Fitting a nanobody to an acidic face of RraB

A protein surface that mixes carboxylates with hydrophobic side chains poses a chemical problem. Covering the greasy parts releases water, but covering a charge is costly unless the binder supplies a partner for it. The target here, the ribonuclease E inhibitor RraB from Thalassotalea euphylliae, offered such a surface across a set of strands and the adjoining loops and helix. All structures and binding outcomes described here were produced by a model, and none was measured.

The target sequence was: MSFPNDETGNVLQEMQQAGIELNEMHDVVFFQLFEQKAQAEQLVAHLQAVAPDMVVELHPDETPNVWDVDCTVRMVPSYEGIVAQEAEFEQLAAKFSGYNDGWGIEA

The starting nanobody, 121 residues long, was: QVQLVESGGGLVQAGGSLRLSCAASGYTFSIRRMGWFRQAPGKEREGVAAMALASGKTLYADSVKGRFTISRDKGKNTVYLQMDSLKPEDTATYYCAALTSGDLSGSQYQWGQGTQVTVSS

Structure prediction before any mutation:
Amino acid sequence: MSFPNDETGNVLQEMQQAGIELNEMHDVVFFQLFEQKAQAEQLVAHLQAVAPDMVVELHPDETPNVWDVDCTVRMVPSYEGIVAQEAEFEQLAAKFSGYNDGWGIEA
Amino acid sequence: QVQLVESGGGLVQAGGSLRLSCAASGYTFSIRRMGWFRQAPGKEREGVAAMALASGKTLYADSVKGRFTISRDKGKNTVYLQMDSLKPEDTATYYCAALTSGDLSGSQYQWGQGTQVTVSS
Repeated sequence: MSFPNDETGNVLQEMQQAGIELNEMHDVVFFQLFEQKAQAEQLVAHLQAVAPDMVVELHPDETPNVWDVDCTVRMVPSYEGIVAQEAEFEQLAAKFSGYNDGWGIEA
Repeated sequence: QVQLVESGGGLVQAGGSLRLSCAASGYTFSIRRMGWFRQAPGKEREGVAAMALASGKTLYADSVKGRFTISRDKGKNTVYLQMDSLKPEDTATYYCAALTSGDLSGSQYQWGQGTQVTVSS
């Protein structure tokens, strides 16, 4: 399976080369970072209201003054699916002054 | 696995500058964030600067804001820490760190060997 030559495509290529079956459902975690806990809590509250079945975890980071929100989505991690989900999280995080901080597949 | 190699440490007088670099290799596309922590003798390790690679967001400890700048080489997994207006309290071992995704135990930092920065008065 070939992927576009961009950051998302390169991640998927690396995962495939490491033996991950990308045509199957996986728990895919999308990471968000915030510089204030209250801002992170706003994203969590929003997600609890609009996506109550999504697993969302909030925790402090080892980096000072950083709060992580880990959003787990069960999906087939296609290129188009990942791009769409990252774009959605980028917009949601930005509403509360947060930033996308990557994604990964839980093993 | 991610391997981190730092360089650029040394001895410098107060007011001077140093540039640290860190090159990552291995499964580098799993890296979410790269940055620098430091530890002085008898103190806890503290975060200094980081860059979230997906967004380009830079993060700085209050004690270094305005004096230190983190940057990244395009097309390579190398980050730099430009340290200007150095003070004796910046003396520490500086560790390159990478926060990775998709590992078995969740997200964990991978650490370099450390490079010594000594700022004399």

Numbering runs sequentially along each chain, without an antibody scheme. Each mutant was made from the best design so far, the incumbent, and compared with it. Replacements were always in the binder.

The first mutant combined R to A at position 32 with R to V at position 33, both in CDR1. Computed binding went down sharply. The binder's R32 had lain against target F31 and paired with target D101, while its R33 had formed salt bridges with target D61, D68 and D101. Small neutral side chains could not balance those charges, a likely cause of the loss. The model could not place the mutant reliably, so its contacts were unknown.

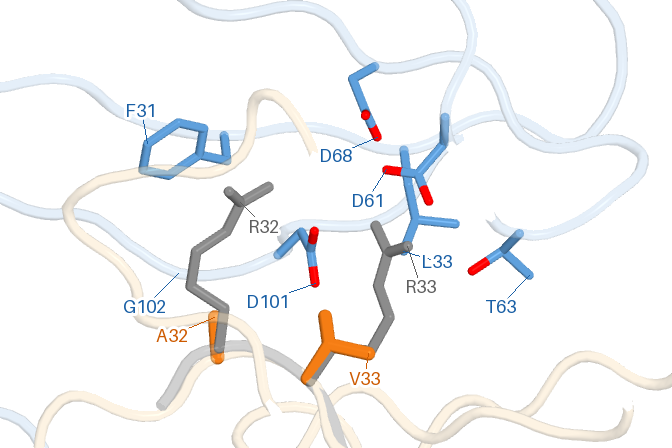
R to A at 32 and R to V at 33, laid onto the earlier pose near target F31, D61, D68 and D101, with old side chains gray, new ones orange and target residues blue. These views use one predicted model apiece and draw its polar contacts as dashes; the text counts only contacts that most of the models share.

Another CDR1 mutant, Y to F at position 27 with R to K at position 32, was predicted to bind more weakly. Position 27 lost only a faint touch with target A18. The lysine still rested on target F31 but lacked the arginine's salt bridge and backbone hydrogen bond to target D101. Positive charge alone may not have substituted for the reach and shape of a guanidinium group, though neither replacement was isolated.

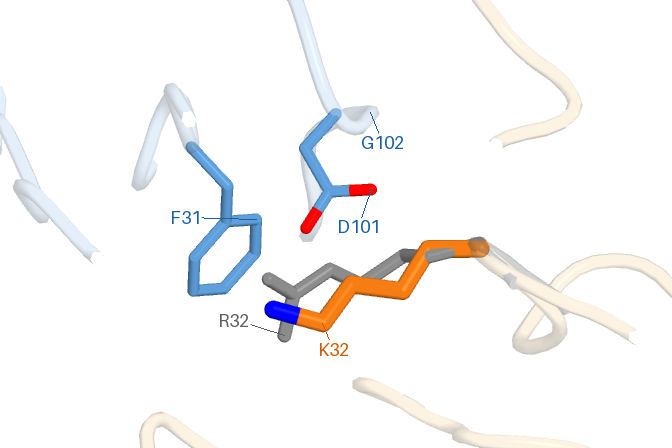
R to K at 32, with target F31, D101 and G102.

G to P at position 102, in CDR3, left computed binding about level. The glycine had grazed target I105, whereas the proline leaned on target F31. That new contact brought no evident advantage, and the starting design remained the incumbent.

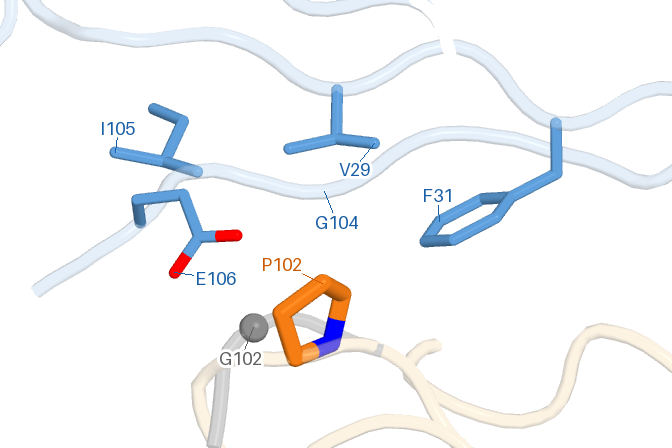
G to P at 102, with target V29, F31 and I105.

With K to N at position 57 in CDR2 and Y to V at position 109 in CDR3, the design was inferior by the score. The asparagine stayed against target Y99 but lost the lysine's salt bridge to target E35. The valine gave up the tyrosine's hydrogen bonds to target D61 and T63 and its packing on E62. Either loss could have outweighed the new contacts that appeared elsewhere in CDR3.

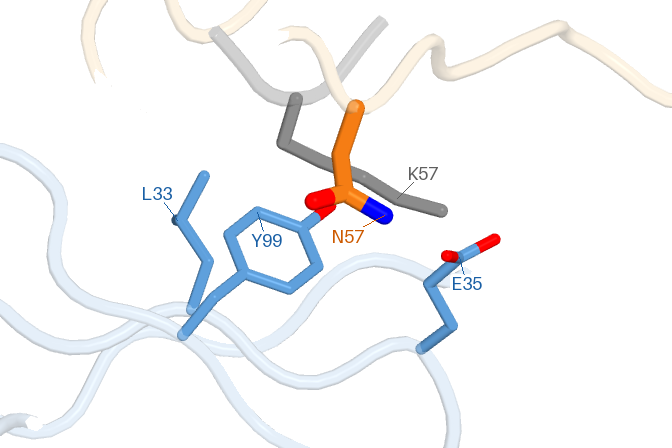
K to N at 57, with target L33, E35 and Y99.

L to G at position 104, in CDR3, made little difference to predicted binding. The leucine had only brushed target A107, and the glycine made a backbone hydrogen bond to target E106. The large side chain seemed dispensable, but the incumbent was kept.

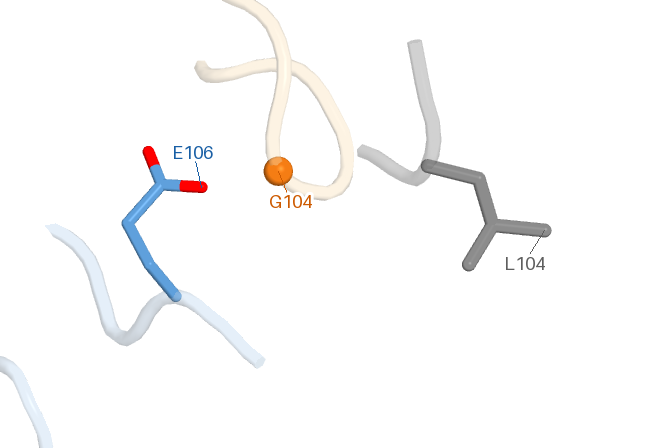
L to G at 104 near target E106, with the old binder laid onto the new pose.

Next came G to L at position 102 with Y to K at position 109, and computed binding stayed about the same. The leucine's backbone formed a hydrogen bond to target T63, while the lysine found no lasting partner despite the acidic target. Because the nanobody docked differently, this result said little about the tyrosine's value in the original pose.

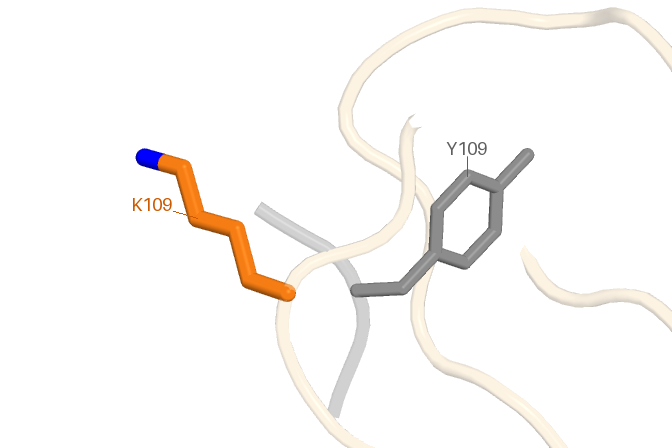
Y to K at 109, with the old binder laid onto the new pose and no target residue near enough to draw.

The mutant carrying Y to F at position 27 and R to D at position 33 was expected to be a much weaker binder. Position 27 stayed at the fringe of the site. At 33, a carboxylate now sat close to target D61 and D101, where the arginine had made salt bridges. Turning attraction into repulsion was the most plausible explanation.

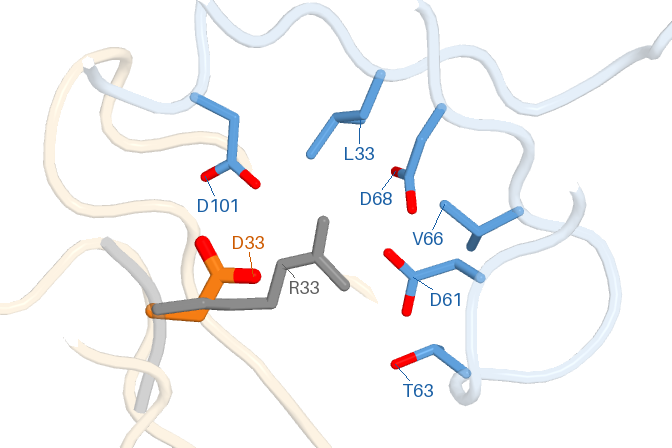
R to D at 33, with target D61, T63, D68 and D101.

T to N at position 28 and R to I at position 32, both in CDR1, lowered computed binding greatly. Like the threonine, the asparagine only skimmed the target helix around E14. The isoleucine packed against target F31 and G102 but offered nothing polar to D101, and the binder's F29 slipped off target V11 and E14. Hydrophobic contact at 32 apparently could not make up for these losses.

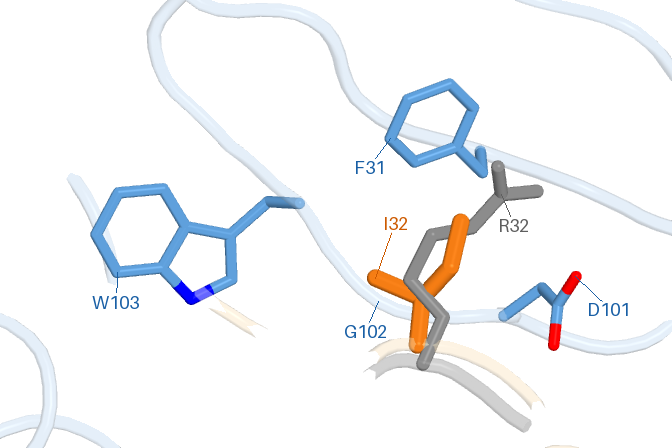
R to I at 32, with target F31, D101 and G102.

R to W at position 33, together with G to F at position 102, gave a design far inferior by the score. The pose shifted, and the phenylalanine reached target M15, A18 and I20. The tryptophan lay against target L33 and D101 and donated a hydrogen bond to the latter, but the arginine's salt bridges were gone. A neutral indole probably could not satisfy the acid cluster, although the bulk added at 102 may also have contributed.

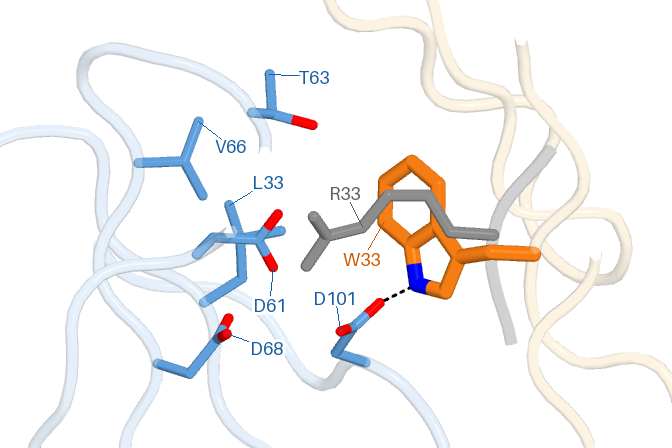
R to W at 33, with target L33, D61, D68 and D101.

Predicted binding hardly moved with L to N at position 104. A slight touch on target A107 became a slight touch on target E106. As with glycine, the result suggested that this side chain did little work.

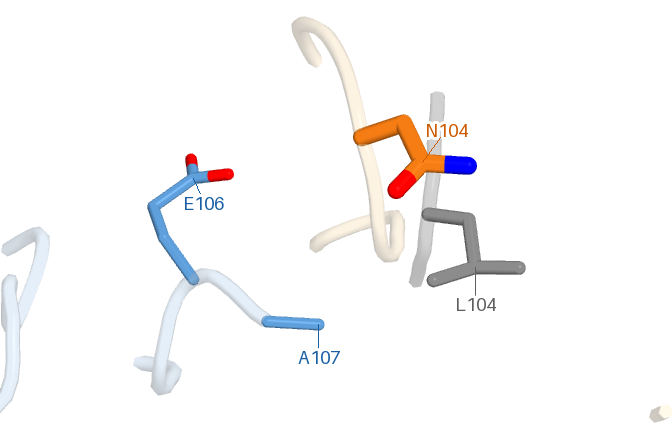
L to N at 104, with target E106 and A107.

S to F at position 101, in CDR3, was predicted to bind more tightly. The serine had packed only on target F31, whereas the phenyl ring spread across target V29, F31, G104, I105 and E106. A salt bridge also appeared between the binder's framework R45 and target E62. The ring probably helped by burying a largely nonpolar patch that serine was too small to cover. This mutant became the incumbent.

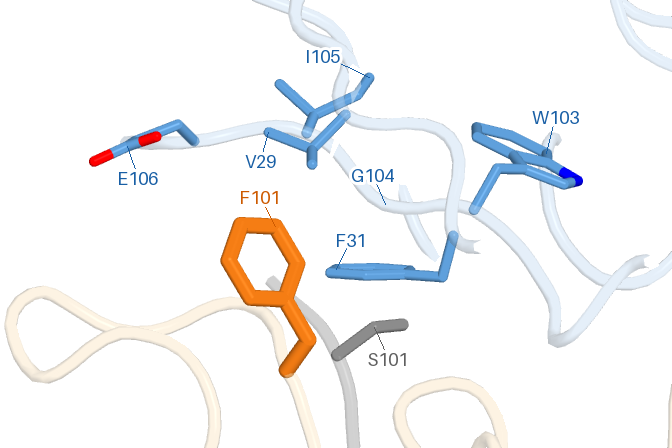
S to F at 101, with target V29, F31, G104, I105 and E106.

On that background, T to P at position 58 in CDR2 was paired with L to G at position 104, and computed binding went up. Neither threonine nor proline at 58 held a contact with the target. The glycine again made a backbone hydrogen bond to target E106. New hydrogen bonds joined the backbones of binder G102 and target A107, and linked binder D62 to target N65. These gains came with apparent costs, since binder D103 approached the like charge of target E106, and binder R32 lost its packing and backbone hydrogen bond with target D101.

The replacements may have helped the loops settle against the target. The glycine alone had made no difference on the earlier background and the proline was never tested alone, so neither could be given the credit. Both were carried forward in the new incumbent.

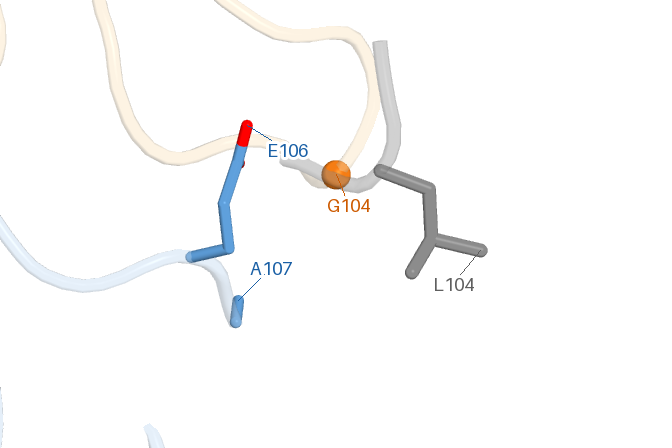
L to G at 104, with target E106 and A107.

G to Y at position 106, in CDR3, was expected to make a weaker binder. The glycine's backbone had bonded to target E106, but the tyrosine merely grazed target H59 and D70. The backbone link from binder G102 to target A107 vanished, as did a salt bridge that the incumbent's R32 made with target D68. The loop may have needed glycine's small size or flexibility to lie close.

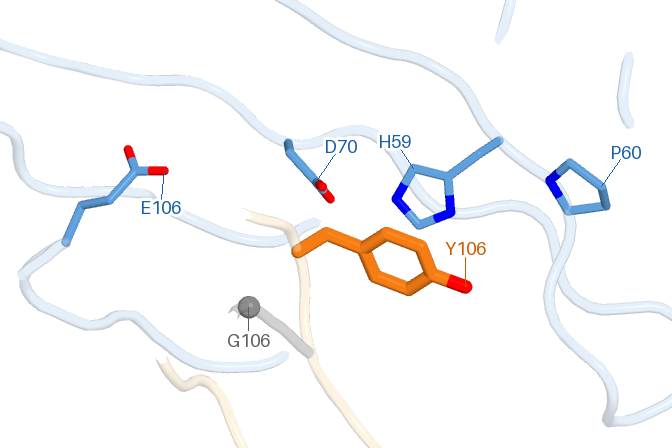
G to Y at 106, with target H59, D70 and E106.

F to Y at position 101 was about equal to the incumbent by the score. The tyrosine covered the same target patch around V29, F31 and I105. The ring seemed to be what mattered, with the hydroxyl merely tolerated, and phenylalanine was retained.

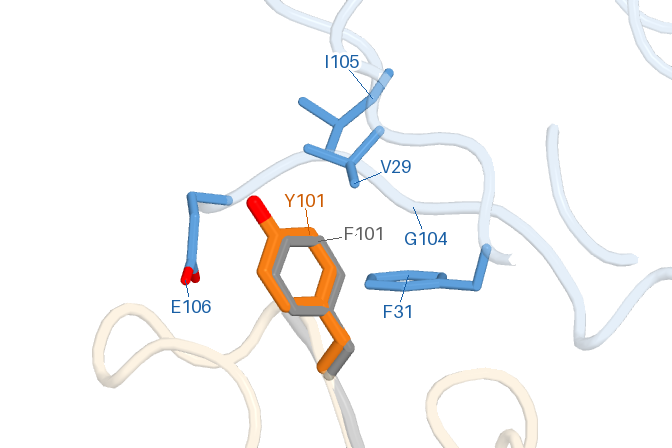
F to Y at 101, with target V29, F31, G104, I105 and E106.

For F to N at position 29, in CDR1, computed binding was essentially unchanged. The phenylalanine had rested on V11, E14 and M15 of the target helix, and the asparagine kept contact with V11 and E14. Unlike the strand patch, this helix surface did not appear to reward an aromatic ring.

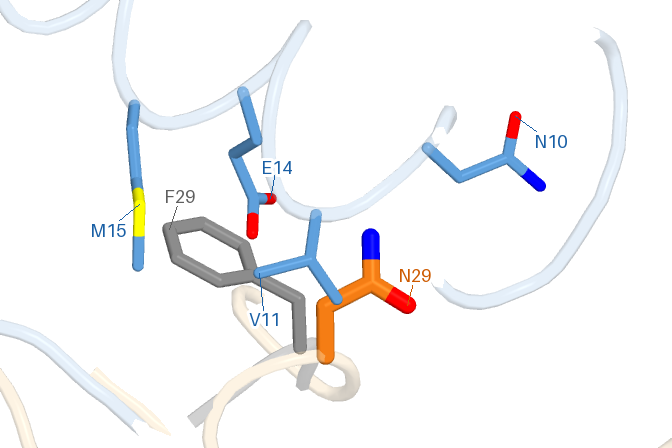
F to N at 29, with target V11, E14 and M15.

Y to G at position 27 with S to Y at position 105, in CDR3, shifted predicted binding very little. The glycine lost a marginal contact with target A18, and the new tyrosine grazed target E106 just as the serine had. Both positions seemed peripheral, and the incumbent stood.

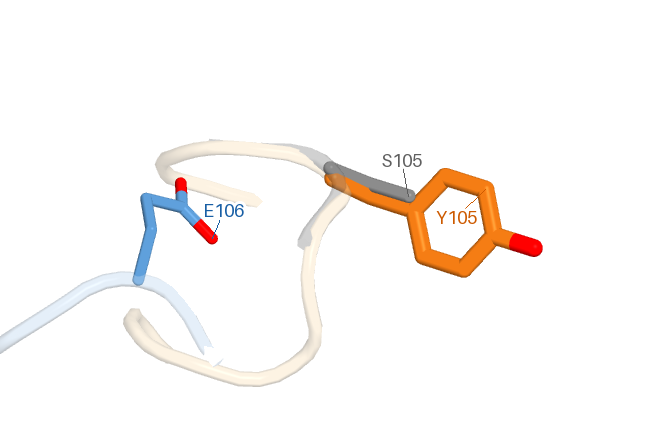
S to Y at 105, with target E106.

Y to W at position 109 was predicted to bind more weakly. The tryptophan packed on target E62 and formed a hydrogen bond to it, but lost the tyrosine's hydrogen bonds to target D61 and T63. Elsewhere, binder R32 lost its salt bridge to target D68. In this pose, the phenol probably fitted the target's polar loop better than the larger indole did.

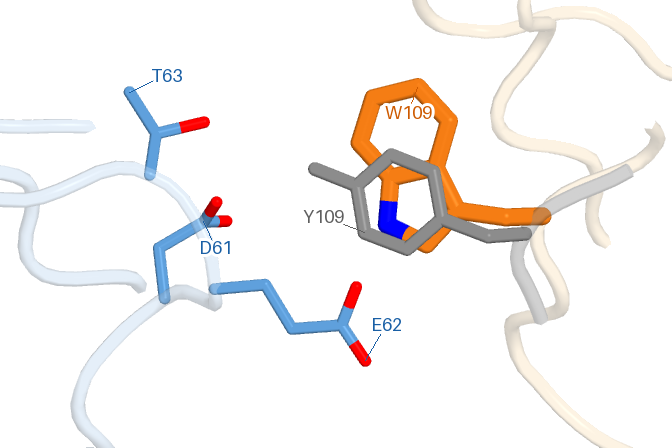
Y to W at 109, with target D61, E62 and T63.

When R to K at position 33 was combined with F to S at position 101, computed binding went down. The lysine preserved the salt bridges to target D61, D68 and D101. The serine, however, touched only target F31, and binder G102 lost its backbone bond to target A107. Since this reversed an earlier favorable replacement, the missing ring was the likelier cause, though lysine was not shown to equal arginine.

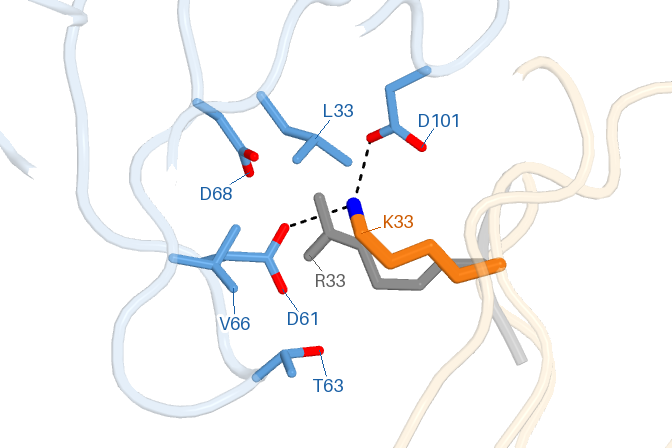
R to K at 33, with target D61, D68 and D101.

The best design overall therefore carried T to P at position 58, S to F at position 101 and L to G at position 104. It was predicted to bind far more tightly than the starting nanobody, and its interface was modelled with confidence.

Its sequence was: QVQLVESGGGLVQAGGSLRLSCAASGYTFSIRRMGWFRQAPGKEREGVAAMALASGKPLYADSVKGRFTISRDKGKNTVYLQMDSLKPEDTATYYCAALTFGDGSGSQYQWGQGTQVTVSS

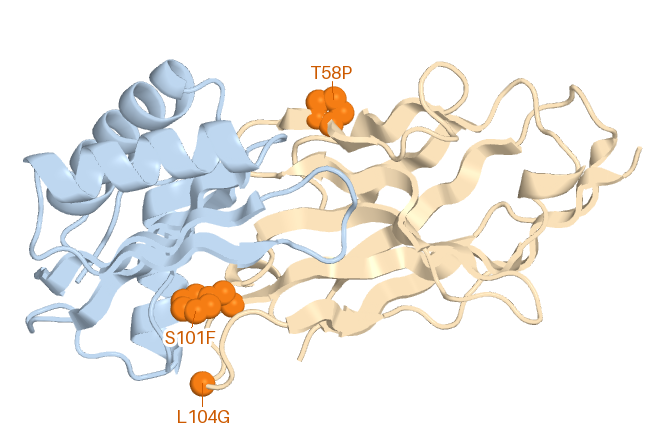
The whole final complex, with the target pale blue, the binder pale orange and side chains that differ from the start shown as orange spheres.

Taken together, the predictions favored positive charge facing target D61, D68 and D101, supplied by arginines at binder positions 32 and 33. Every mutant with a neutral or acidic residue at either position had much lower computed binding, although each carried a second replacement. The predictions also favored an aromatic ring, F or Y, at binder position 101 over the patch around target V29, F31 and I105.

Around that core, the modelled interface preferred tyrosine at binder position 109 for target D61 and T63, and glycine at 106 for a close backbone approach to target E106. Lysine at binder position 57 paired with target E35, and glycine at 104 and proline at 58 were favored together, but their individual benefits remained unproven. Binder positions 27, 29 and 105 looked tolerant of change. The predictions argued against giving up the CDR1 charges for hydrophobic contact, placing an acid in the target's acid cluster, shrinking the ring at 101, or adding bulk at 106 or 109.